# Reading the interface of a minibinder for a Zn-ribbon domain-containing OB-fold protein

Target sequence: MTTVTTGQAQQYAKPLPRATPDSEPYWQHLKEHRLHIQRCTGCGKFRMYPRPMCDQCYSFEHEWVPASGKGTIYSWGVVHQPVHPAWREEFPFAIVEVELEEGVRLRATMVDVPSEQLSIGMPVEIVYDDVTDEVTLPRFRRAL

Starting binder, 74 residues: GEDDDDEYIFPFPVELHNEGEVYTYFFEVKYDDNKLEILRLLSSKGNSDNEDAYDNARDILETIFGVFSDYYYH

A model of the two together, with the target as the first chain:
């Protein structure tokens, strides 16, 4: 398990996520290099964005379920223009939307495939990026 | 700047690849202190009636800015 807490942690200038009380366990598991997703215990529905209430059965009861981190590319967006000086040297880049084996979707950057080589259905797996000493972001790499 | 904690309002295009189709959404965004607000859709290209594609483009934009925003507002 790898943690990056060097000068890069203090120089990461891109926007960072803000945990809410409902998303805190998701981010904490990522810091441990584990992916967990919510499942409603009222009806069994998995959901990706942590929320307090199930949108299917309205239960507030849930559990955090370990996920494999494996899936396939469903869609992706490409950004061709800088929005902030911190992004200046990384264009174009892509955010992929991955349909995980568990049937929910997770979005992140690819670490190893340029945007013009992406395709629907490409198998991918999660990689954990310790961008600061407090935040780990999910990324995806092409699966073999 | 020392007294520059200014908000940033700017167009932000997202080229979405969804189900074999390509869409371009030109969002107007306000970004300030790690807070993202999508103010409006300025324009779009492609067959942009697809609600799923629009939602995916918004999600991608929010991922770029490091937020998990509330989809029930879009």
């Amino acid at each position: 398990m790898t943690t990056v807490t060097t000068g890069q942690a203090q120089q990461y200038a891109k926007p960072l996520p803000r945990a809410t009380p409902d998303s805190e366990p998701y981010w904490q598991h990522l810091k441990e290099h584990r992916l967990h997703i919510q499942r409603c215990t009222g009806c069994g529905k998995f959901r990706m964005y942590p929320r307090p209430m199930c949108d299917q059965c309205y239960s507030f009861e849930h559990e955090w379920v370990p996920a494999s981190g494996k899936g396939t590319i469903y869609s992706w967006g490409v950004v061709h223009q800088p929005v902030h000086p911190a992004w200046r040297e990384e264009f174009p880049f892509a955010i992929v939307e991955v349909e995980l084996e568990e049937g929910v979707r997770l979005r992140a950057t690819m670490v190893d495939v340029p945007s013009e080589q992406l395709s629907i259905g490409m198998p991918v797996e999660i990689v954990y990026d310790d961008v600061t000493d407090e935040v780990t972001l999910p990324r995806f790499r092409r699966a073999l | 700047g020392e007294d520059d904690d200014d908000e940033y309002i700017f167009p932000f295009p997202v080229e979405l690849h969804n189900e074999g189709e390509v869409y371009t959404y030109f969002f107007e965004v306000k970004y300030d202190d790690n807070k993202l607000e999508i103010l409006r859709l300025l324009s779009s290209k492609g067959n942009s009636d697809n609600e799923d594609a629009y939602d995916n483009a918004r999600d991608i934009l929010e991922t770029i800015f490091g937020v998990f925003s509330d989809y029930y507002y879009h």

The target is a Zn-ribbon domain-containing OB-fold protein, possibly one domain of it. The binder's first strand pairs with the target's strand at W76 and V78. Its helix covers target I95 and R107, and a following loop reaches target W27 and Y49.

All structures and outcomes here, whether gains, losses or ties, are computational predictions, not measurements. Swaps are always in the binder and are made on the template, the best design so far.

## Design 1

Problem: What do F10P, H17R and D70P do to the starting binder?

Solution: The design ranks far worse, and no reliable complex emerges. Previously, F10 lay against target V83 and H17 paired with target W76. Proline lacks a backbone NH and may disrupt the strand at position 10, but the swaps cannot be separated.

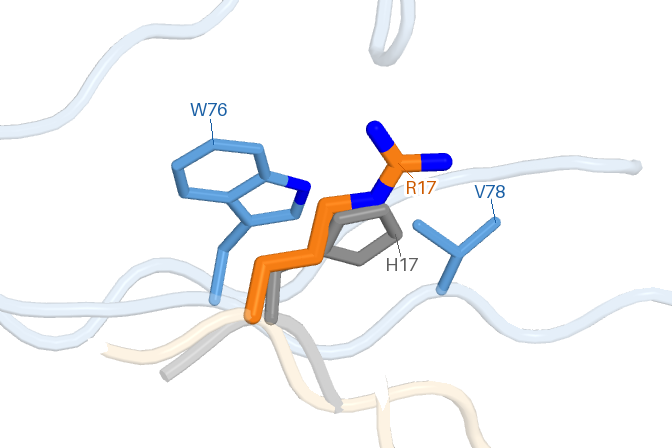
H17R near target W76 and V78, with the old side chain gray, the new one orange and target residues blue. Only one of the repeated predictions is pictured each time, with dashes for its possible hydrogen bonds; a bond that most other predictions lack is treated as absent in the text.

## Design 2

Problem: How do K35E and I64V fare?

Solution: The predicted effect is neutral, so the template stays. E35 gains a salt bridge to target R18. In the helix, the smaller V64 keeps target V79, F93 and I95 but loses W87. The binder shifts, and gains may offset losses.

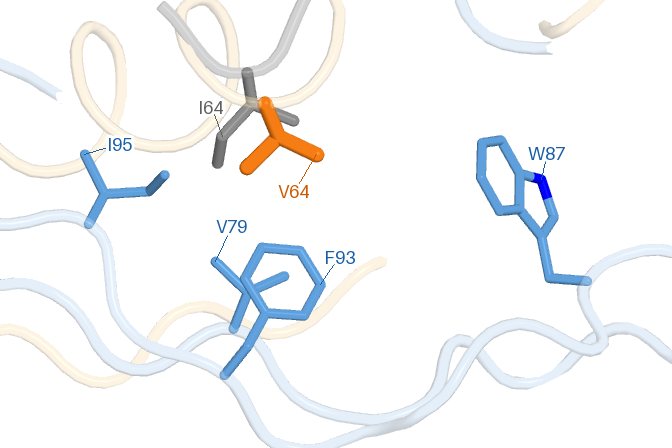
I64V with target V79, W87, F93 and I95.

## Design 3

Problem: What follows from N18F, N34K and G66D?

Solution: The ranking hardly moves. Strand position 18 trades target S75 for ring packing on Y74, while neighboring E19 loses its hydrogen bond to that tyrosine. Neither new loop charge finds a steady partner.

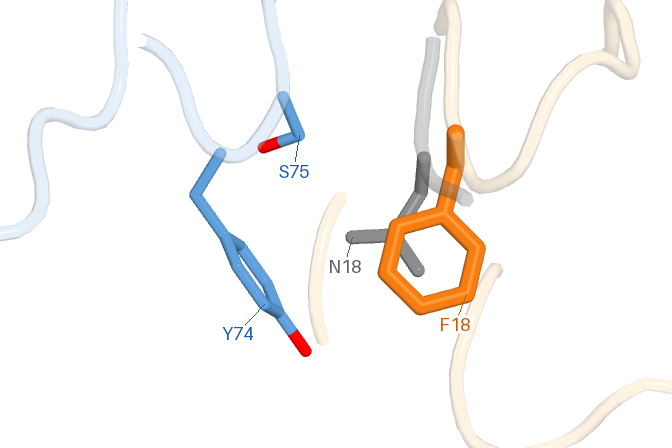
N18F with target Y74 and S75.

## Design 4

Problem: What happens with E15L and S69G?

Solution: The pair is predicted to diminish binding. L15 retains the backbone pairing with target V78 but loses glutamate's packing there and its hydrogen bond to target H80. That loss is a plausible cause, though G69 may also loosen its loop.

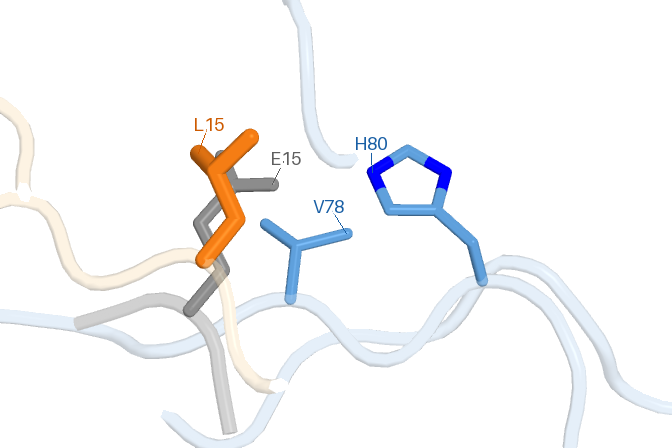
E15L with target V78 and H80.

## Design 5

Problem: How does the first strand respond to F12Y, P13Y and E15P?

Solution: The predicted effect is strongly negative, with no trustworthy placement of the binder. These positions had contacted target V78 through Q81, and V83. Proline cannot donate a backbone hydrogen bond, so disrupted pairing at position 15 is one likely explanation.

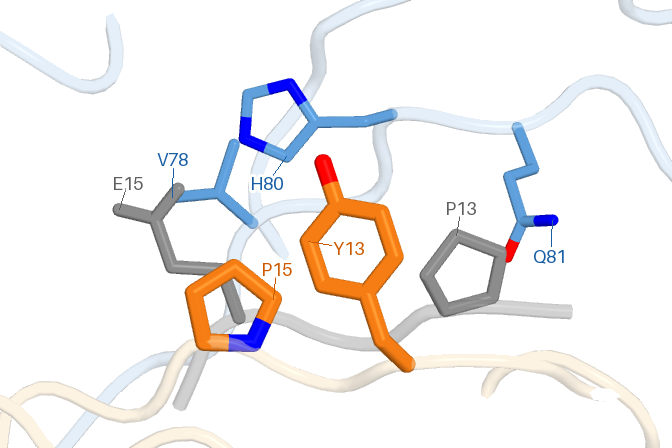
E15P and P13Y with target V78, H80 and Q81.

## Design 6

Problem: What comes of the loop swaps D33L and N34H?

Solution: The design ties with the template. Position 33 has no lasting target contact either way, and position 34 merely brushes target R18 instead of P15.

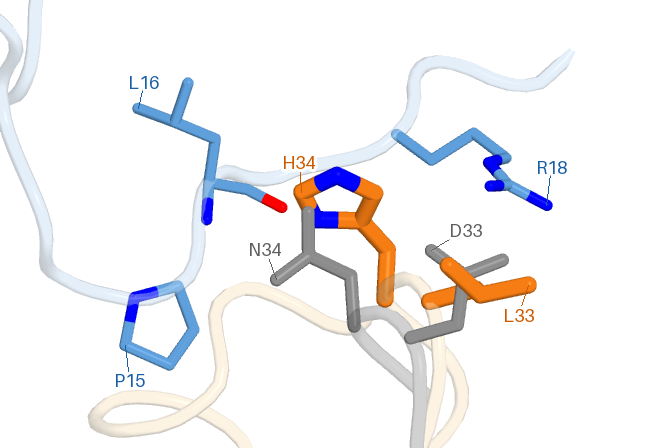
N34H and D33L with target P15, L16 and R18.

## Design 7

Problem: Where do E15R, N34Y and F68K rank?

Solution: They rank far worse, leaving the binding arrangement uncertain. The swaps replace both the glutamate bonded to target H80 and the ring resting on target W27 and Y49. Positive charges may suit neither spot.

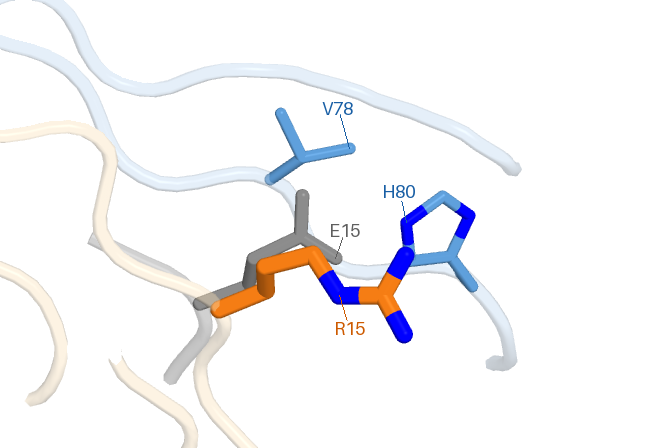
E15R with target V78 and H80.

## Design 8

Problem: What is the effect of F10Q, E19Y and Y31L?

Solution: The predicted effect is negative. Y19 adds packing to the hydrogen bond with target Y74, and L31 reaches target V83 and H84. However, polar Q10 leaves target V83, and E15's side chain slips off target V78. These losses may outweigh the additions.

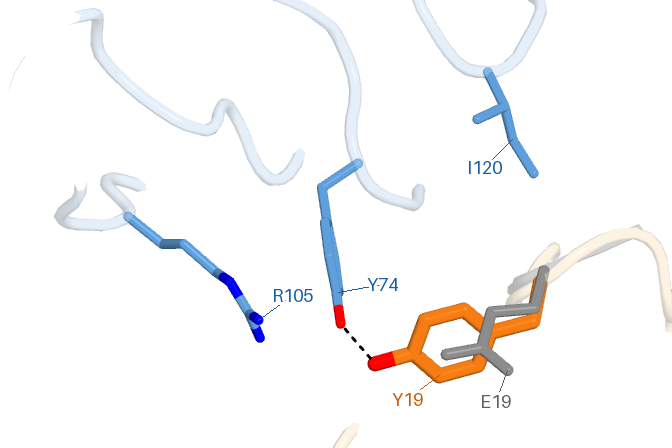
E19Y with target Y74, R105 and I120.

## Design 9

Problem: How do F10S, L16K and K35R compare with the template?

Solution: They rank worse. K16 gains contacts with target S75 and W76, while R35 finds none. Small, polar S10 gives up target V83, and E15 again loses packing as the binder moves, suggesting a less favorable strand position.

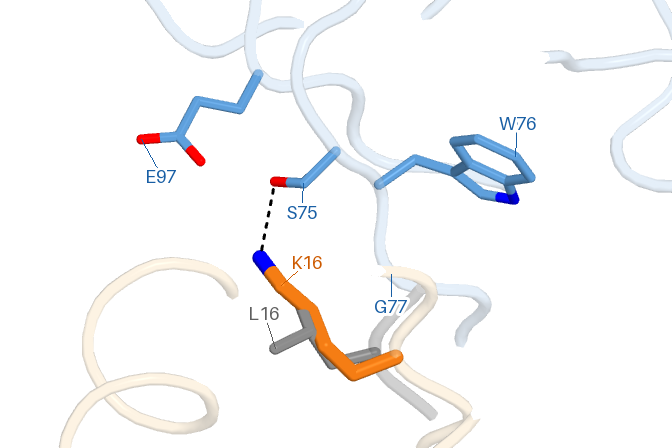
L16K with target S75, W76, G77 and E97.

## Design 10

Problem: What do N18F, V67F and F68A produce?

Solution: This combination ranks better and becomes the template. F18 lies against target Y74. F67 takes over contact with target W27 as A68 gives up W27 and Y49. In the shifted complex, binder N56 and T63 gain hydrogen bonds to target S75 and R107. N18F also appeared in the neutral design 3, so the loop rearrangement may matter, but no swap is isolated.

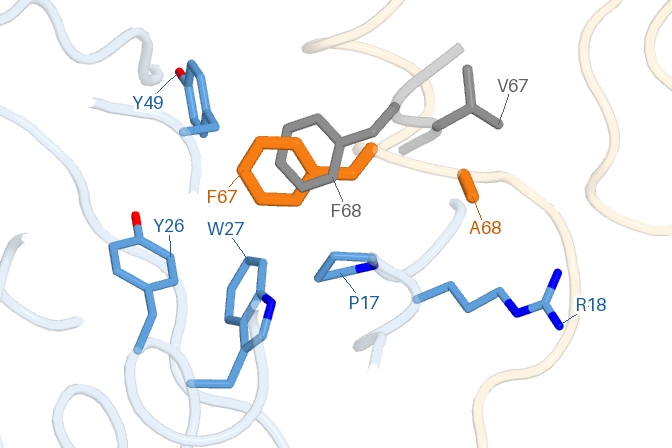
F68A and V67F with target P17, W27 and Y49, the old binder overlaid on the new pose.

## Design 11

Problem: What changes with F10I and I64A?

Solution: Predicted binding holds level, and the template stays. I10 leaves target V83, and A64 loses target W87 while keeping F93 and I95. New strand contacts with target Q81 and P85 may compensate. As in design 2, position 64 tolerates shrinking.

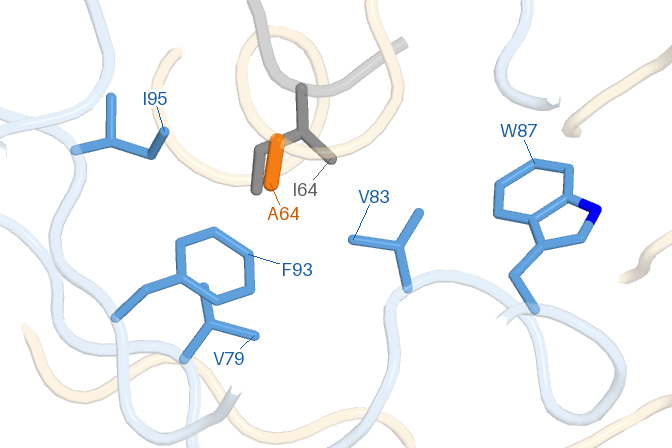
I64A with target W87, F93 and I95.

## Design 12

Problem: What do D70E and Y72D do near the binder's end?

Solution: The predicted effect is neutral. E70 only grazes target R51. D72 newly rests against target R18, but this meeting of opposite charges brings no evident benefit.

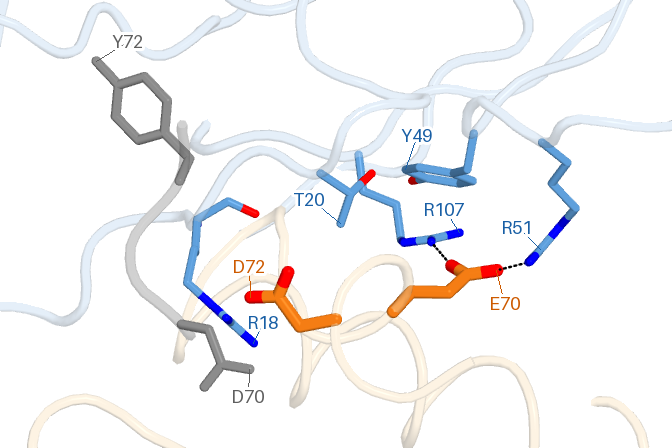
Y72D and D70E with target R18, T20 and R51, the old binder overlaid on the new pose.

## Design 13

Problem: How do V14L and N56E perform?

Solution: They are predicted to boost binding, and both enter the template. The longer L14 packs against target G77, which valine only brushed; glycine's missing side chain plausibly leaves room to fill. E56 keeps the hydrogen bond to target S75 and adds packing, but exchanges a bond to target E97 for a potentially repulsive approach. Either swap could account for the gain.

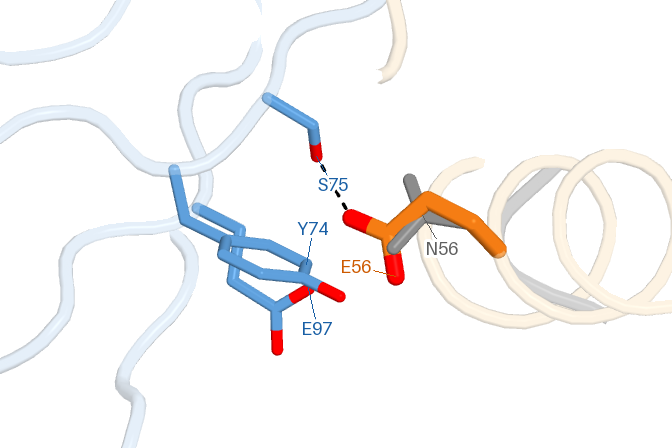
N56E with target Y74, S75 and E97.

## Design 14

Problem: What results from L14A, E15R and Y72H?

Solution: The design ranks far worse. A14 no longer covers target G77, R15 keeps only backbone pairing with target V78, and H72 draws back from target T20. Losing side-chain contacts at adjacent strand positions is probably costly.

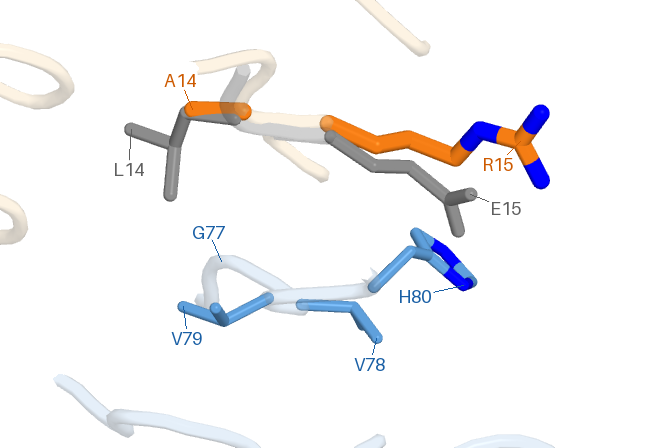
E15R and L14A with target G77, V78 and H80.

## Design 15

Problem: How do E19R and N34K affect the ranking?

Solution: It stays about the same. R19 hydrogen-bonds to target Y74, and K34 trades packing on target P15 for a bond to the backbone of target Y12. Such exposed bonds compete with water and may add little.

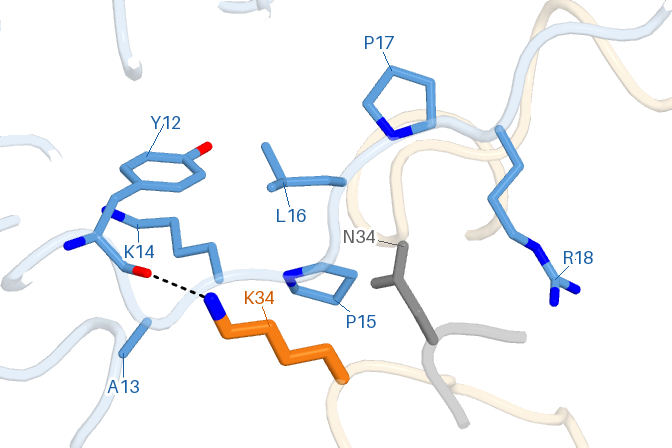
N34K with target Y12, K14 and P15.

## Design 16

Problem: What follows from H17I and I60T?

Solution: These swaps are predicted to diminish binding. I17 preserves the pairing and packing with target W76. The smaller, polar T60 keeps target I95 but loses W76 and G77, and binder E56 leaves target S75 for R107. Poorer filling under the helix is the likelier cause.

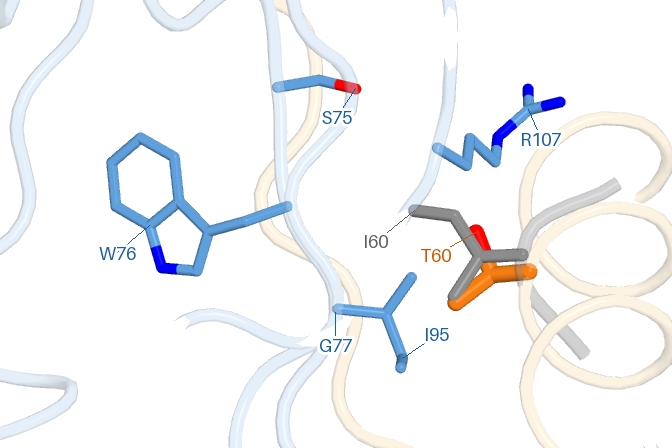
I60T with target W76, G77 and I95.

## Design 17

Problem: How do F12H, E15R and F67M fare?

Solution: The predicted effect is negative. The more polar H12 retains target V83 but loses V79, and R15 again lacks the bond to target H80. Position 67 already has no steady contact in this template, so suspicion falls on the strand swaps.

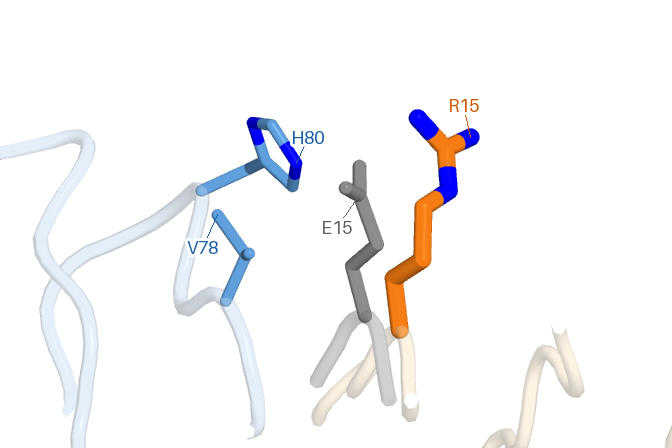
E15R with target V78 and H80.

## Design 18

Problem: What happens with E15Q, Y31E and Y71F?

Solution: The design ranks level with the template. Q15 keeps only backbone pairing, and F71 leaves target W27 and Y49. E31 reaches target H84, and the strand gains contacts with target Q81, perhaps compensating. The bond from E15 to target H80 thus appears dispensable here.

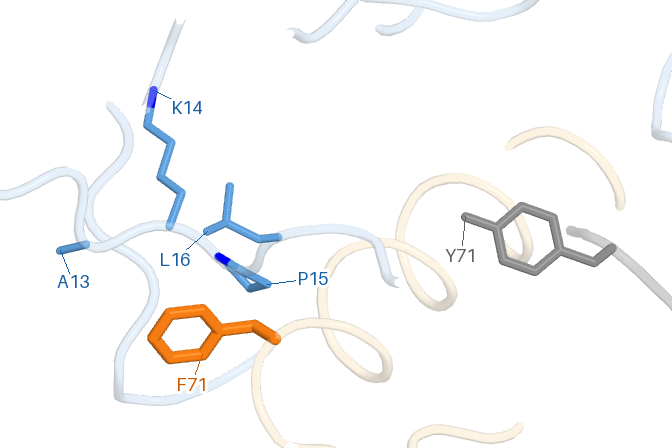
Y71F with target A13, K14, P15 and L16, the old binder overlaid on the new pose.

## Design 19

Problem: What do D59M, I64A and Y71K yield?

Solution: The design ranks better and becomes the template. M59 maintains packing on target R107, whose long aliphatic stem can suit methionine. A64 keeps target I95, drops W87 and F93, and gains a backbone hydrogen bond to target K14. K71 leaves target W27 and Y49, while the strand gains packing on target Q81. The smaller A64 may let the helix settle differently, but it also appeared in the neutral design 11, and the contacts single out no cause.

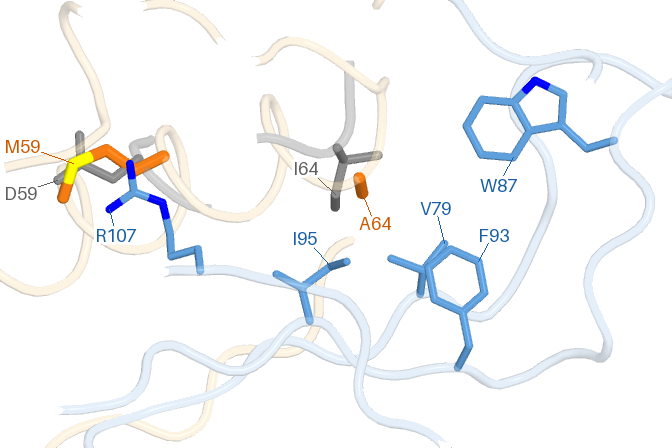
I64A and D59M with target W87, F93, I95 and R107.

## What this target wants

Design 19 is the overall best, ranking far better than the start with a confidently predicted interface. It carries V14L, N18F, N56E, D59M, I64A, V67F, F68A and Y71K.

Final binder: GEDDDDEYIFPFPLELHFEGEVYTYFFEVKYDDNKLEILRLLSSKGNSDNEDAYDEARMILETAFGFASDKYYH

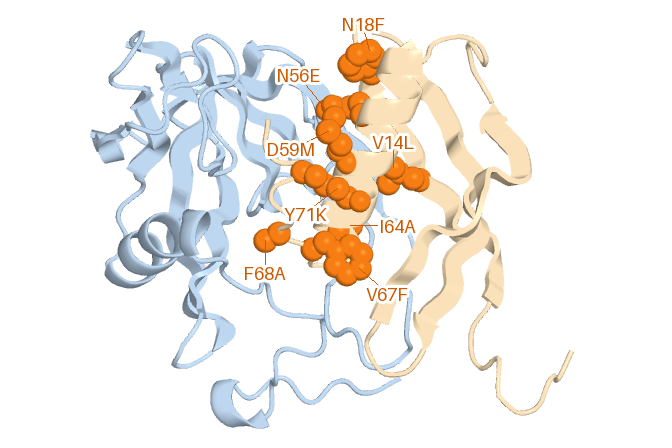
The whole final complex, with the target pale blue, the binder pale orange and side chains that differ from the start as orange spheres.

The predictions favor a binder strand paired through positions 15 and 17 with target V78 and W76. Around it, they favor hydrophobic F10 and F12 near target V83, L14 over target G77 and aromatic F18 against target Y74. Glutamate at position 15 reaches target H80, and glutamine is the only replacement seen in a design that holds its rank.

On the helix, the favored pattern is E56 bonding to target S75, a bulky hydrophobic I60 over target W76, G77 and I95, and M59 and T63 along target R107. Position 64 can be small, and the following loop can meet target W27 with A68.

The predictions disfavor proline at position 10 or 15, arginine or leucine at 15, polar residues at 10 or 12, and shrinking 14 or 60. Extra polar contacts at the rim bring little. Because every design combines swaps, each preference remains an inference.